Interviewer: How does a nanobody grip a surface made of short strands and small-residue loops, where a tyrosine and an isoleucine lie among charged side chains and backbone groups? That is the problem posed by this auto-transporter adhesin head GIN domain-containing protein from unclassified Flavobacteriales.

The target is: MKKIGIIFIGLLMASPLFSQSDVRLSVCGKTTVEISSLDKCRSVEADQDGFKVYGFTVSFETADKKVIKFSLENNEILGDALEAIKKHQPTSIKLSNINLINAGGESVETSDVTIGLK

The starting nanobody is: QVQLVESGGGLVQAGASLRLSCAASGSLDVYRILLVGWYRQAPGKQRELVAAIWDIDGDTNYADSVKGRFTISRDRAKNMVYLQMNSLKPEDTAVYYCNFVLSRRGLYTPSWGQGTQVTVSS

A model of the two together, with the target as the first chain:
């Protein structure tokens, strides 16, 4: 694991080597999950040590092409979001507006992530 | 506002142990605590992470140079954070700062104490 810079705090100079594009997000370590497995594990996780998710928007399209969105201040797909996914059985979900924090306490920009559902 | 006070520093010989404490007080209830940690700064050097605890899951991160020797811990009820430092080396000489990373309305506000000096003689 690469140290979070020489100065973890705000990395101060924010080296290009800590580009947010290098951190990948998953649900329980996977980019495709079974909907039934979400009862056991529903965590939105970074693939690198020293990063944690504190919030995100989860969204999906229903069979009649409506978009359903939930904004969560947690690292798990919980509550009404989980219930809606089970009800509508979408083939994918999108994670966006991700609040990713590094060990220096800084917010890290991330790209939207699509998680396949089966 | 949040106030942080570090204590427990001192002058010790190499191989000794010290325990640092950080007491947090003030208007903590209006903030979400994301991460709490210890940082250090030696003369002429930049401040660096020593150890941190994530509030969301209790996971920890340590600088490679202190793994196995230092242990961070937290008493959430008392708003205390501790750093147990064993097998101290002259290279550990620095001012040690505790830090609470606080969030309110989506803004992140690190809160720092004044620091406590740790000096390790050979």
């Amino acid at each position: 694991m690469k140290k979070i810079g020489i100065i973890f705090i705000g990395l101060l100079m924010a080296s290009p080597l800590f580009s947010q594009s290098d951190v990948r997000l998953s649900v329980c370590g996977k980019t495709t999950v079974e909907i039934s497995s979400l009862d056991k594990c529903r965590s939105v996780e970074a693939d690198q040590d020293g990063f944690k998710v504190y919030g995100f928007t989860v969204s999906f399209e229903t069979a009649d092409k409506k978009v359903i969105k939930f904004s969560l201040e947690n690292n798990e797909i919980l509550g009404d979001a989980l219930e809606a996914i089970k009800k509508h059985q979408p083939t994918s979900i999108k994670l966006s507006n991700i609040n990713l924090i590094n060990a220096g306490g800084e917010s890290v920009e991330t790209s939207d992530v699509t998680i396949g559902l089966k | 506002q949040v106030q942080l006070v570090e204590s427990g520093g001192g002058l010790v010989q190499a191989g000794a142990s010290l325990r640092l404490s950080c007491a947090a007080s003030g208007s903590l209830d209006v903030y979400r605590i994301l991460l709490v940690g210890w940082y250090r700064q030696a003369p002429g050097k930049q401040r660096e992470l020593v150890a941190a605890i994530w509030d969301i899951d209790g996971d920890t991160n340590y600088a490679d140079s202190v793994k196995g020797r230092f242990t961070i811990s937290r008493d959430r009820a008392k708003n205390m954070v501790y750093l147990q430092m064993n097998s101290l080396k002259p290279e550990d000489t620095a001012v040690y700062y505790c830090n609470f990373v606080l969030s309110r309305r989506g803004l992140y506000t690190p809160s720092w104490g004044q620091g406590t000096q740790v000096t390790v003689s050979s």

Designer: The structures and outcomes here are computed, plausible but untested by experiment. Numbering runs sequentially along each chain, without an antibody scheme. Each design is compared with the parent sequence, the best so far.

Interviewer: Take D55T. The binder's Asp55, in CDR2, only grazes target Tyr54.

Designer: Predicted binding is about the same, so the parent sequence stays. Thr55 makes a backbone hydrogen bond to Tyr54, with no evident benefit here.

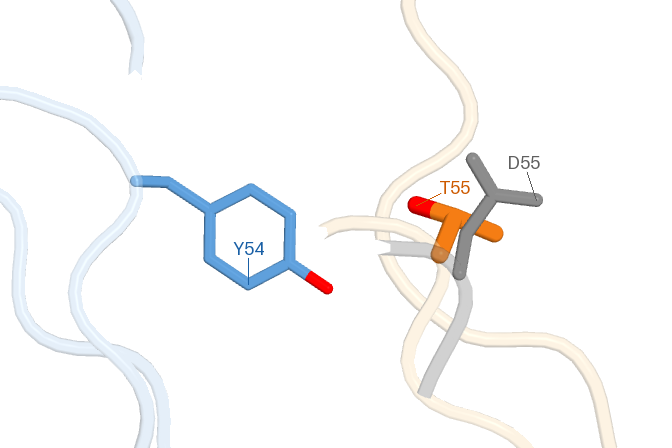
D55T beside target Tyr54, with the old side chain gray, the new one orange and target residues blue. Each close-up shows one of several predicted models, with close polar atoms joined by dashes; the text counts only contacts that most of the models share.

Interviewer: What about D59G with N61G? In CDR2, Asp59 forms a salt bridge with target Lys52 but lies near the like-charged target Asp49, to which Asn61 hydrogen-bonds.

Designer: The calculation disfavors the pair. Neither glycine keeps a steady contact. Lost polar bonds and a looser backbone probably outweigh any relief from repulsion, though the substitutions cannot be judged separately.

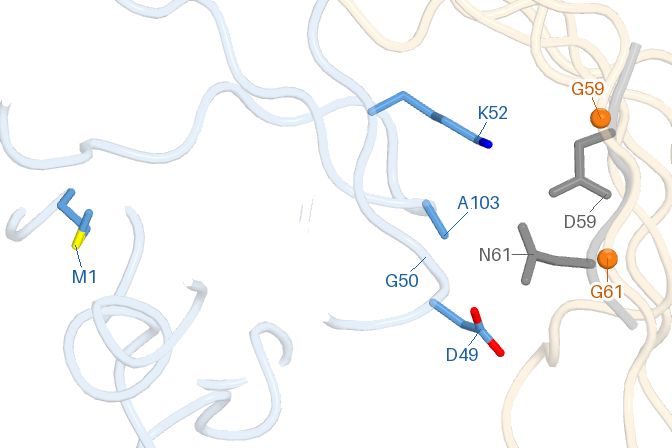
D59G and N61G with target Asp49, Gly50, Lys52 and Ala103.

Interviewer: And D55N, at the aspartate that grazes target Tyr54?

Designer: The calculation sees no real difference. Asn55 also just brushes Tyr54, suggesting that the charge here matters little.

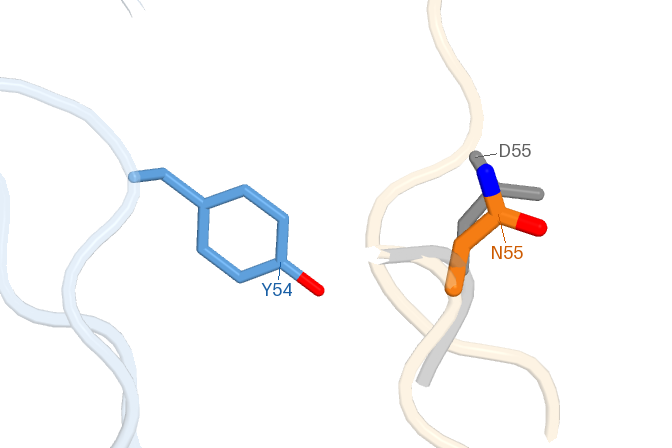
D55N beside target Tyr54.

Interviewer: Consider N61H with Y108L. Asn61 bonds to target Asp49, and Tyr108 in CDR3 skims target Gly105.

Designer: This design is predicted to bind more tightly and becomes the parent sequence. The pose shifts, with His61 against target Ala103 and Leu108 against target Tyr54 and Ser107, while the binder's Leu34 loses its backbone bond to Tyr54. The new packing may explain the gain, but neither substitution can claim it alone.

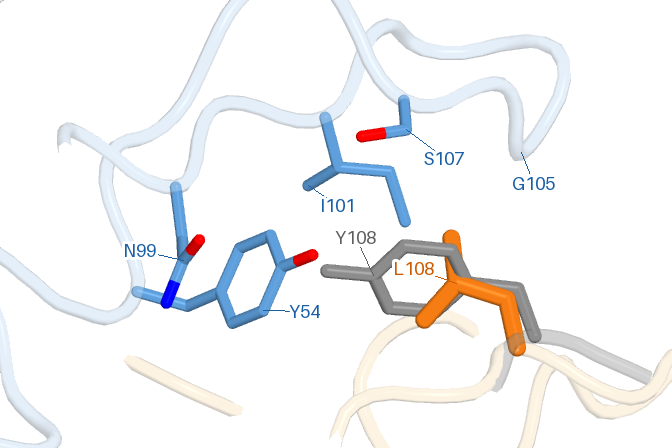
Y108L with target Tyr54, Ile101, Gly105 and Ser107.

Interviewer: What of R32K with L108F? Arg32 in CDR1 lies against target Tyr54 and Glu73 and hydrogen-bonds to their backbones. Leu108 touches target Tyr54 and Ser107.

Designer: Weaker binding is predicted. Lys32 scarcely reaches Glu73, and Phe108 moves onto target Ile101. Lysine keeps the charge but lacks arginine's flat, branched array of hydrogen donors, a possible cause, though Phe108 may contribute.

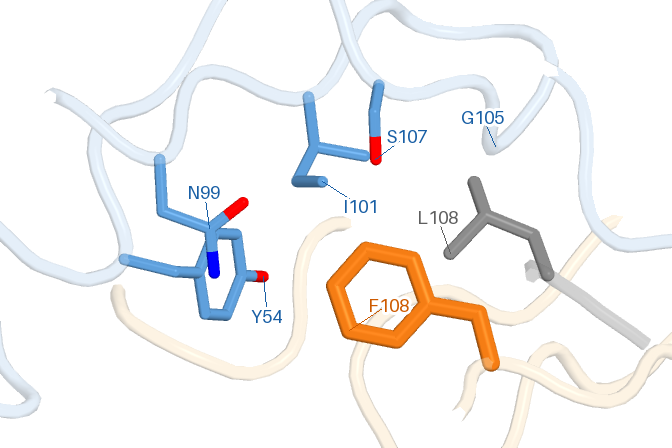
L108F with target Tyr54, Ile101, Gly105 and Ser107.

Interviewer: How does D59L fare, replacing a salt-bridge partner of target Lys52?

Designer: It is disfavored by the calculation. Leu59 hardly meets the lysine, and the binder's Arg32 loses its hold on target Tyr54. A hydrocarbon cannot pair with a charge, which probably accounts for the loss.

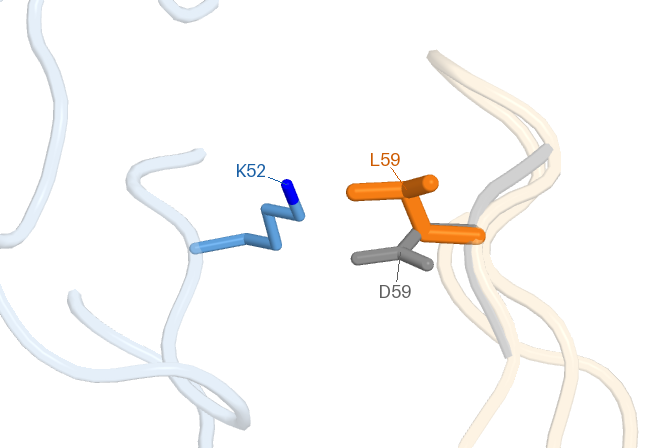
D59L near target Lys52, with the old binder laid onto the new pose.

Interviewer: And L35I? Leu35 in CDR1 rests on target Ile101 and Ala103.

Designer: The prediction is essentially unchanged, and leucine stays. Ile35 touches the same residues, so either branching pattern seems to fit.

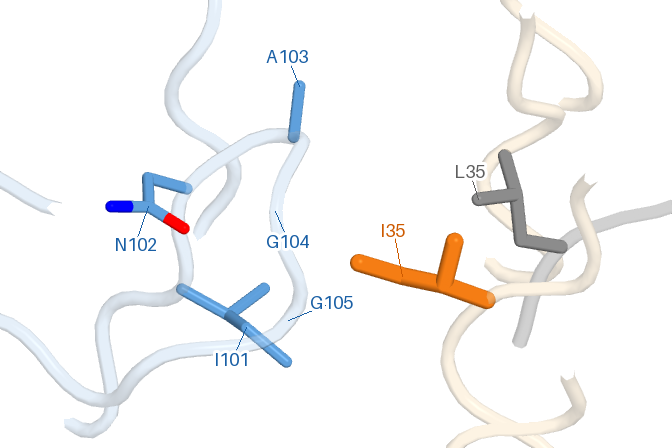
L35I with target Ile101 through Gly105.

Interviewer: What happens with R32I, at the arginine bonded to the backbone of target Tyr54 and Glu73?

Designer: The design is predicted to bind more weakly. Ile32 only brushes Glu73, and its side chain cannot donate hydrogen bonds. With no accompanying substitution, this points to arginine's reach and polar tip as useful.

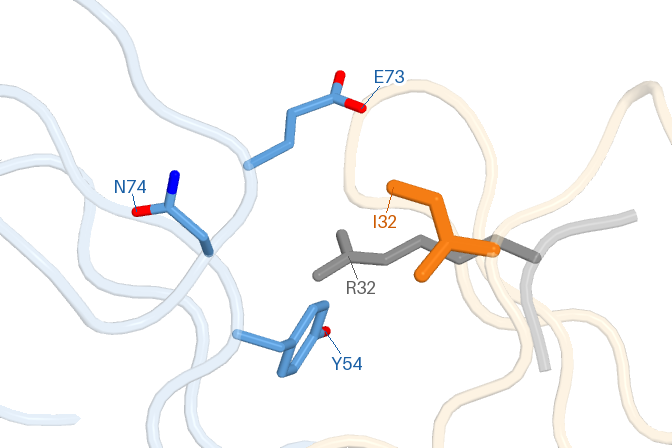
R32I with target Tyr54, Glu73 and Asn74.

Interviewer: Suppose D55T is made in the present parent sequence, where Asp55 has no steady target contact.

Designer: Here the calculation favors it, and it is carried forward. Thr55 makes a backbone hydrogen bond to target Tyr54, Leu34 regains its own, and the binder's Trp54 settles against that tyrosine. Threonine suits extended backbones and may restore contacts lost when the pose shifted. That could explain why it did little in the starting design, which already had those Leu34 and Trp54 contacts.

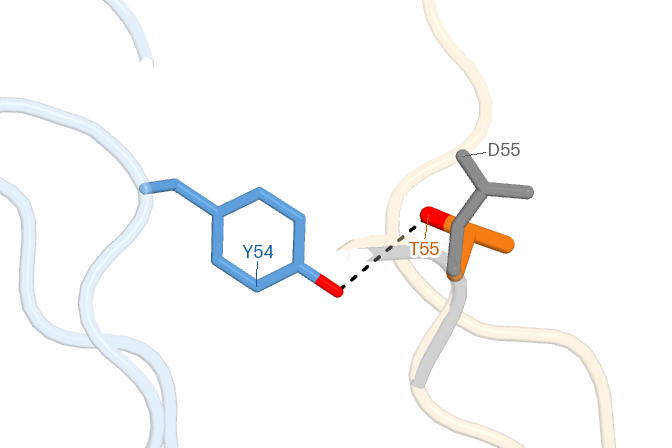
D55T next to target Tyr54.

Interviewer: What about L35S with H61P? Both old residues touch target Ala103, and Leu35 also meets target Gly105.

Designer: Predicted binding is far weaker. Neither new residue holds a steady contact, the pose shifts, and Leu34 loses its backbone bond to target Tyr54 and its contact with Ile101. Serine removes nonpolar surface and proline may distort the backbone, so either or both could be responsible.

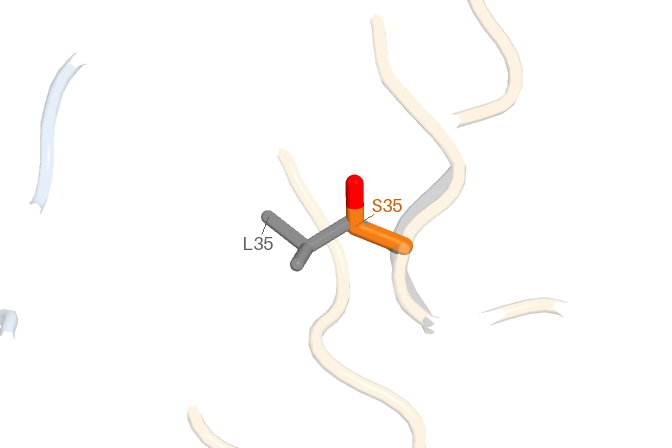
L35S, with the old binder laid onto the new pose and no target residue close enough to draw.

Interviewer: Consider W54F. The binder's Trp54, in CDR2, spans target Gly50, Phe51, Lys52, Tyr54, Asn102 and Ala103.

Designer: Tighter binding is predicted, making this the parent sequence. Phe54 keeps all those contacts except Phe51. The smaller ring may sit more comfortably, but the contacts alone do not explain the gain.

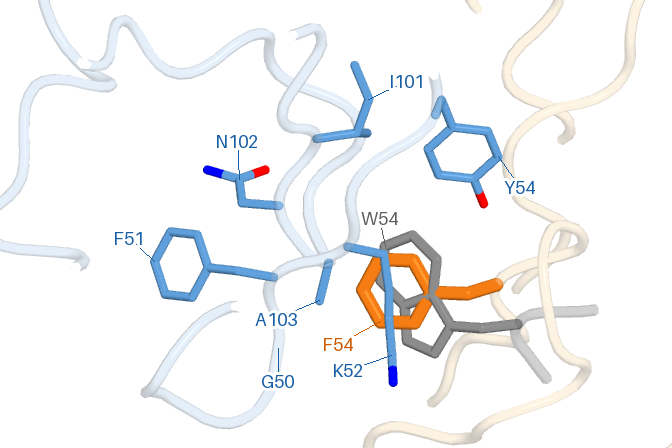
W54F with target Gly50, Phe51, Lys52, Tyr54, Asn102 and Ala103.

Interviewer: And I56V? Ile56 in CDR2 lies against target Lys52, Tyr54, Asn74 and Asn75, with a backbone bond to Tyr54.

Designer: It comes out about level in the calculation, so isoleucine remains. Val56 loses the bond but touches the same residues, suggesting that a shorter branched side chain suffices.

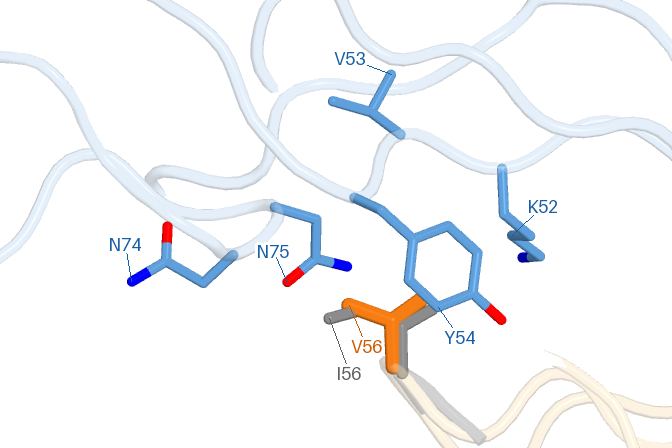
I56V with target Lys52, Tyr54, Asn74 and Asn75.

Interviewer: What does F54G do? The binder's Phe54 covers target Gly50, Lys52, Tyr54, Asn102 and Ala103.

Designer: It is strongly disfavored, and the calculation finds no reliable placement for the binder. Removing the ring probably hollows out the middle of the interface.

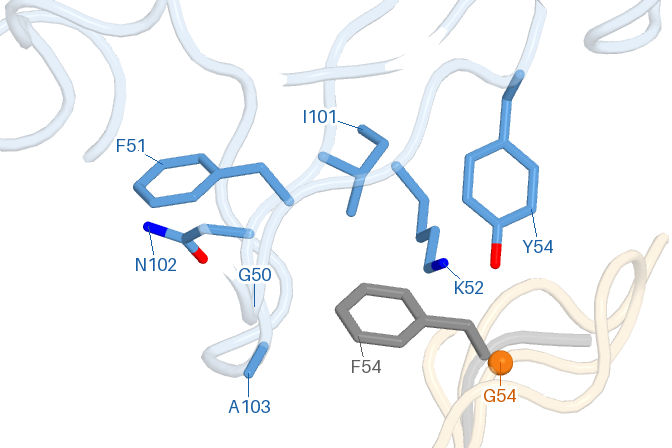
F54G laid onto the earlier design's pose, with target Gly50, Lys52, Tyr54, Asn102 and Ala103.

Interviewer: Take L35F. Leu35 now touches only target Ala103.

Designer: This design is predicted to bind much more weakly. Phe35 reaches target Gly104 and Gly105 as well as Ala103, so more contact need not help. A rigid ring may crowd that loop.

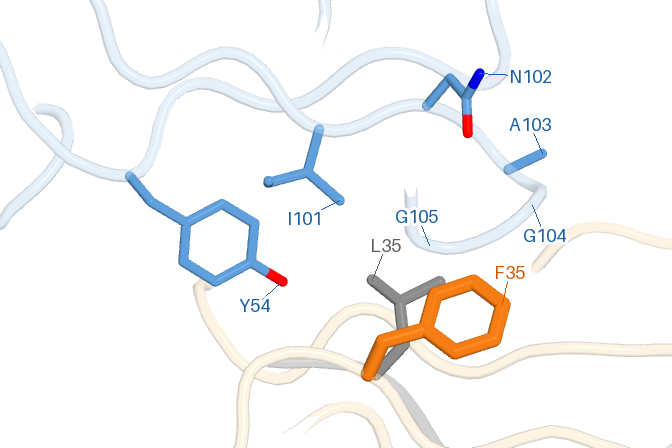
L35F with target Ile101 through Gly105, and Tyr54.

Interviewer: And L35Y, at the same leucine on target Ala103?

Designer: The calculation disfavors it, though less severely. Tyr35 covers the same loop and hydrogen-bonds to the Ala103 backbone, while the binder's Arg32 and Phe54 stop packing against target Tyr54. The bond may partly offset the cost of bulk.

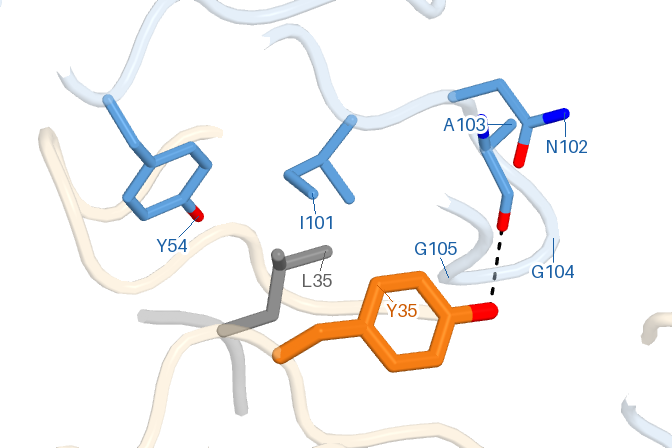
L35Y with target Ile101 through Gly105, and Tyr54.

Interviewer: What of R32L with T55E? Arg32 bonds to the backbone of target Tyr54 and Glu73, and Thr55 has its backbone bond to Tyr54.

Designer: Predicted binding weakens. Neither replacement keeps a steady contact, and the binder's Leu34 and Ile56 also lose their backbone bonds to Tyr54. That network seems to unravel, though the cost cannot be assigned to one substitution.

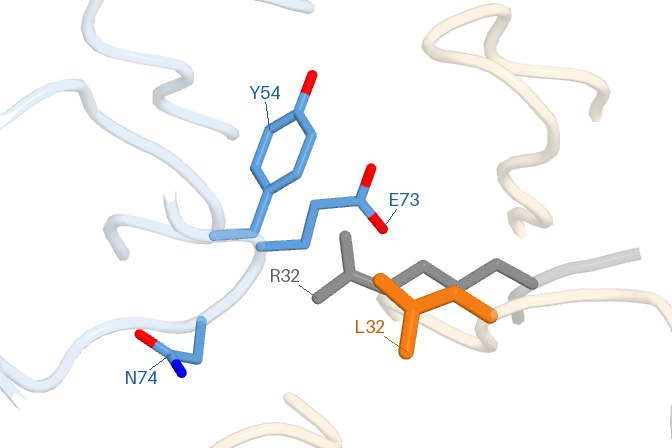
R32L with target Tyr54, Glu73 and Asn74.

Interviewer: How about D57T? Asp57 in CDR2 forms a salt bridge with target Lys52.

Designer: This is disfavored by the calculation. Thr57 only skims target Lys52 and Asn75, and the backbone bonds from Leu34 and Thr55 to target Tyr54 disappear. The charge pair probably helps hold CDR2 in place.

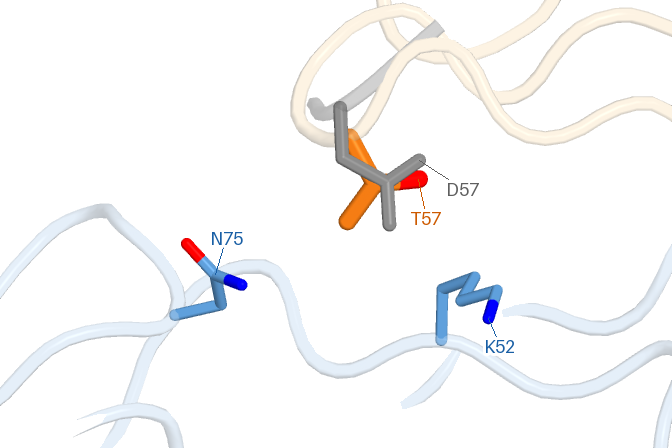
D57T with target Lys52 and Asn75.

Interviewer: Which design comes out best overall?

Designer: The one carrying W54F, D55T, N61H and Y108L. It is predicted to bind far more tightly than the starting nanobody, with a confidently modelled interface.

Its sequence is: QVQLVESGGGLVQAGASLRLSCAASGSLDVYRILLVGWYRQAPGKQRELVAAIFTIDGDTHYADSVKGRFTISRDRAKNMVYLQMNSLKPEDTAVYYCNFVLSRRGLLTPSWGQGTQVTVSS

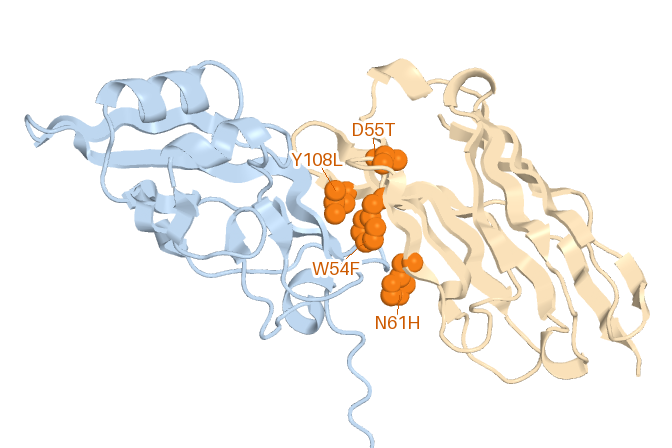
The final complex, with the target pale blue, the binder pale orange and side chains that differ from the start as orange spheres.

Interviewer: So what does this target want from a binder?

Designer: The predictions favor a central aromatic ring at binder position 54, phenylalanine over tryptophan. Around target Tyr54, they favor Arg32 reaching the backbone there and at Glu73, supported by backbone bonds from Leu34, Thr55 and Ile56, although valine also serves at 56. Target Lys52 is best met by aspartates at both 57 and 59.

Beside target Ala103, position 35 suits a medium aliphatic side chain, leucine or isoleucine. His61 also lies there, but it was favored only together with Leu108, which has no steady contact in the final design. The predictions argue against rings at 35, glycine at 54, replacing Arg32 and removing either charge that faces Lys52.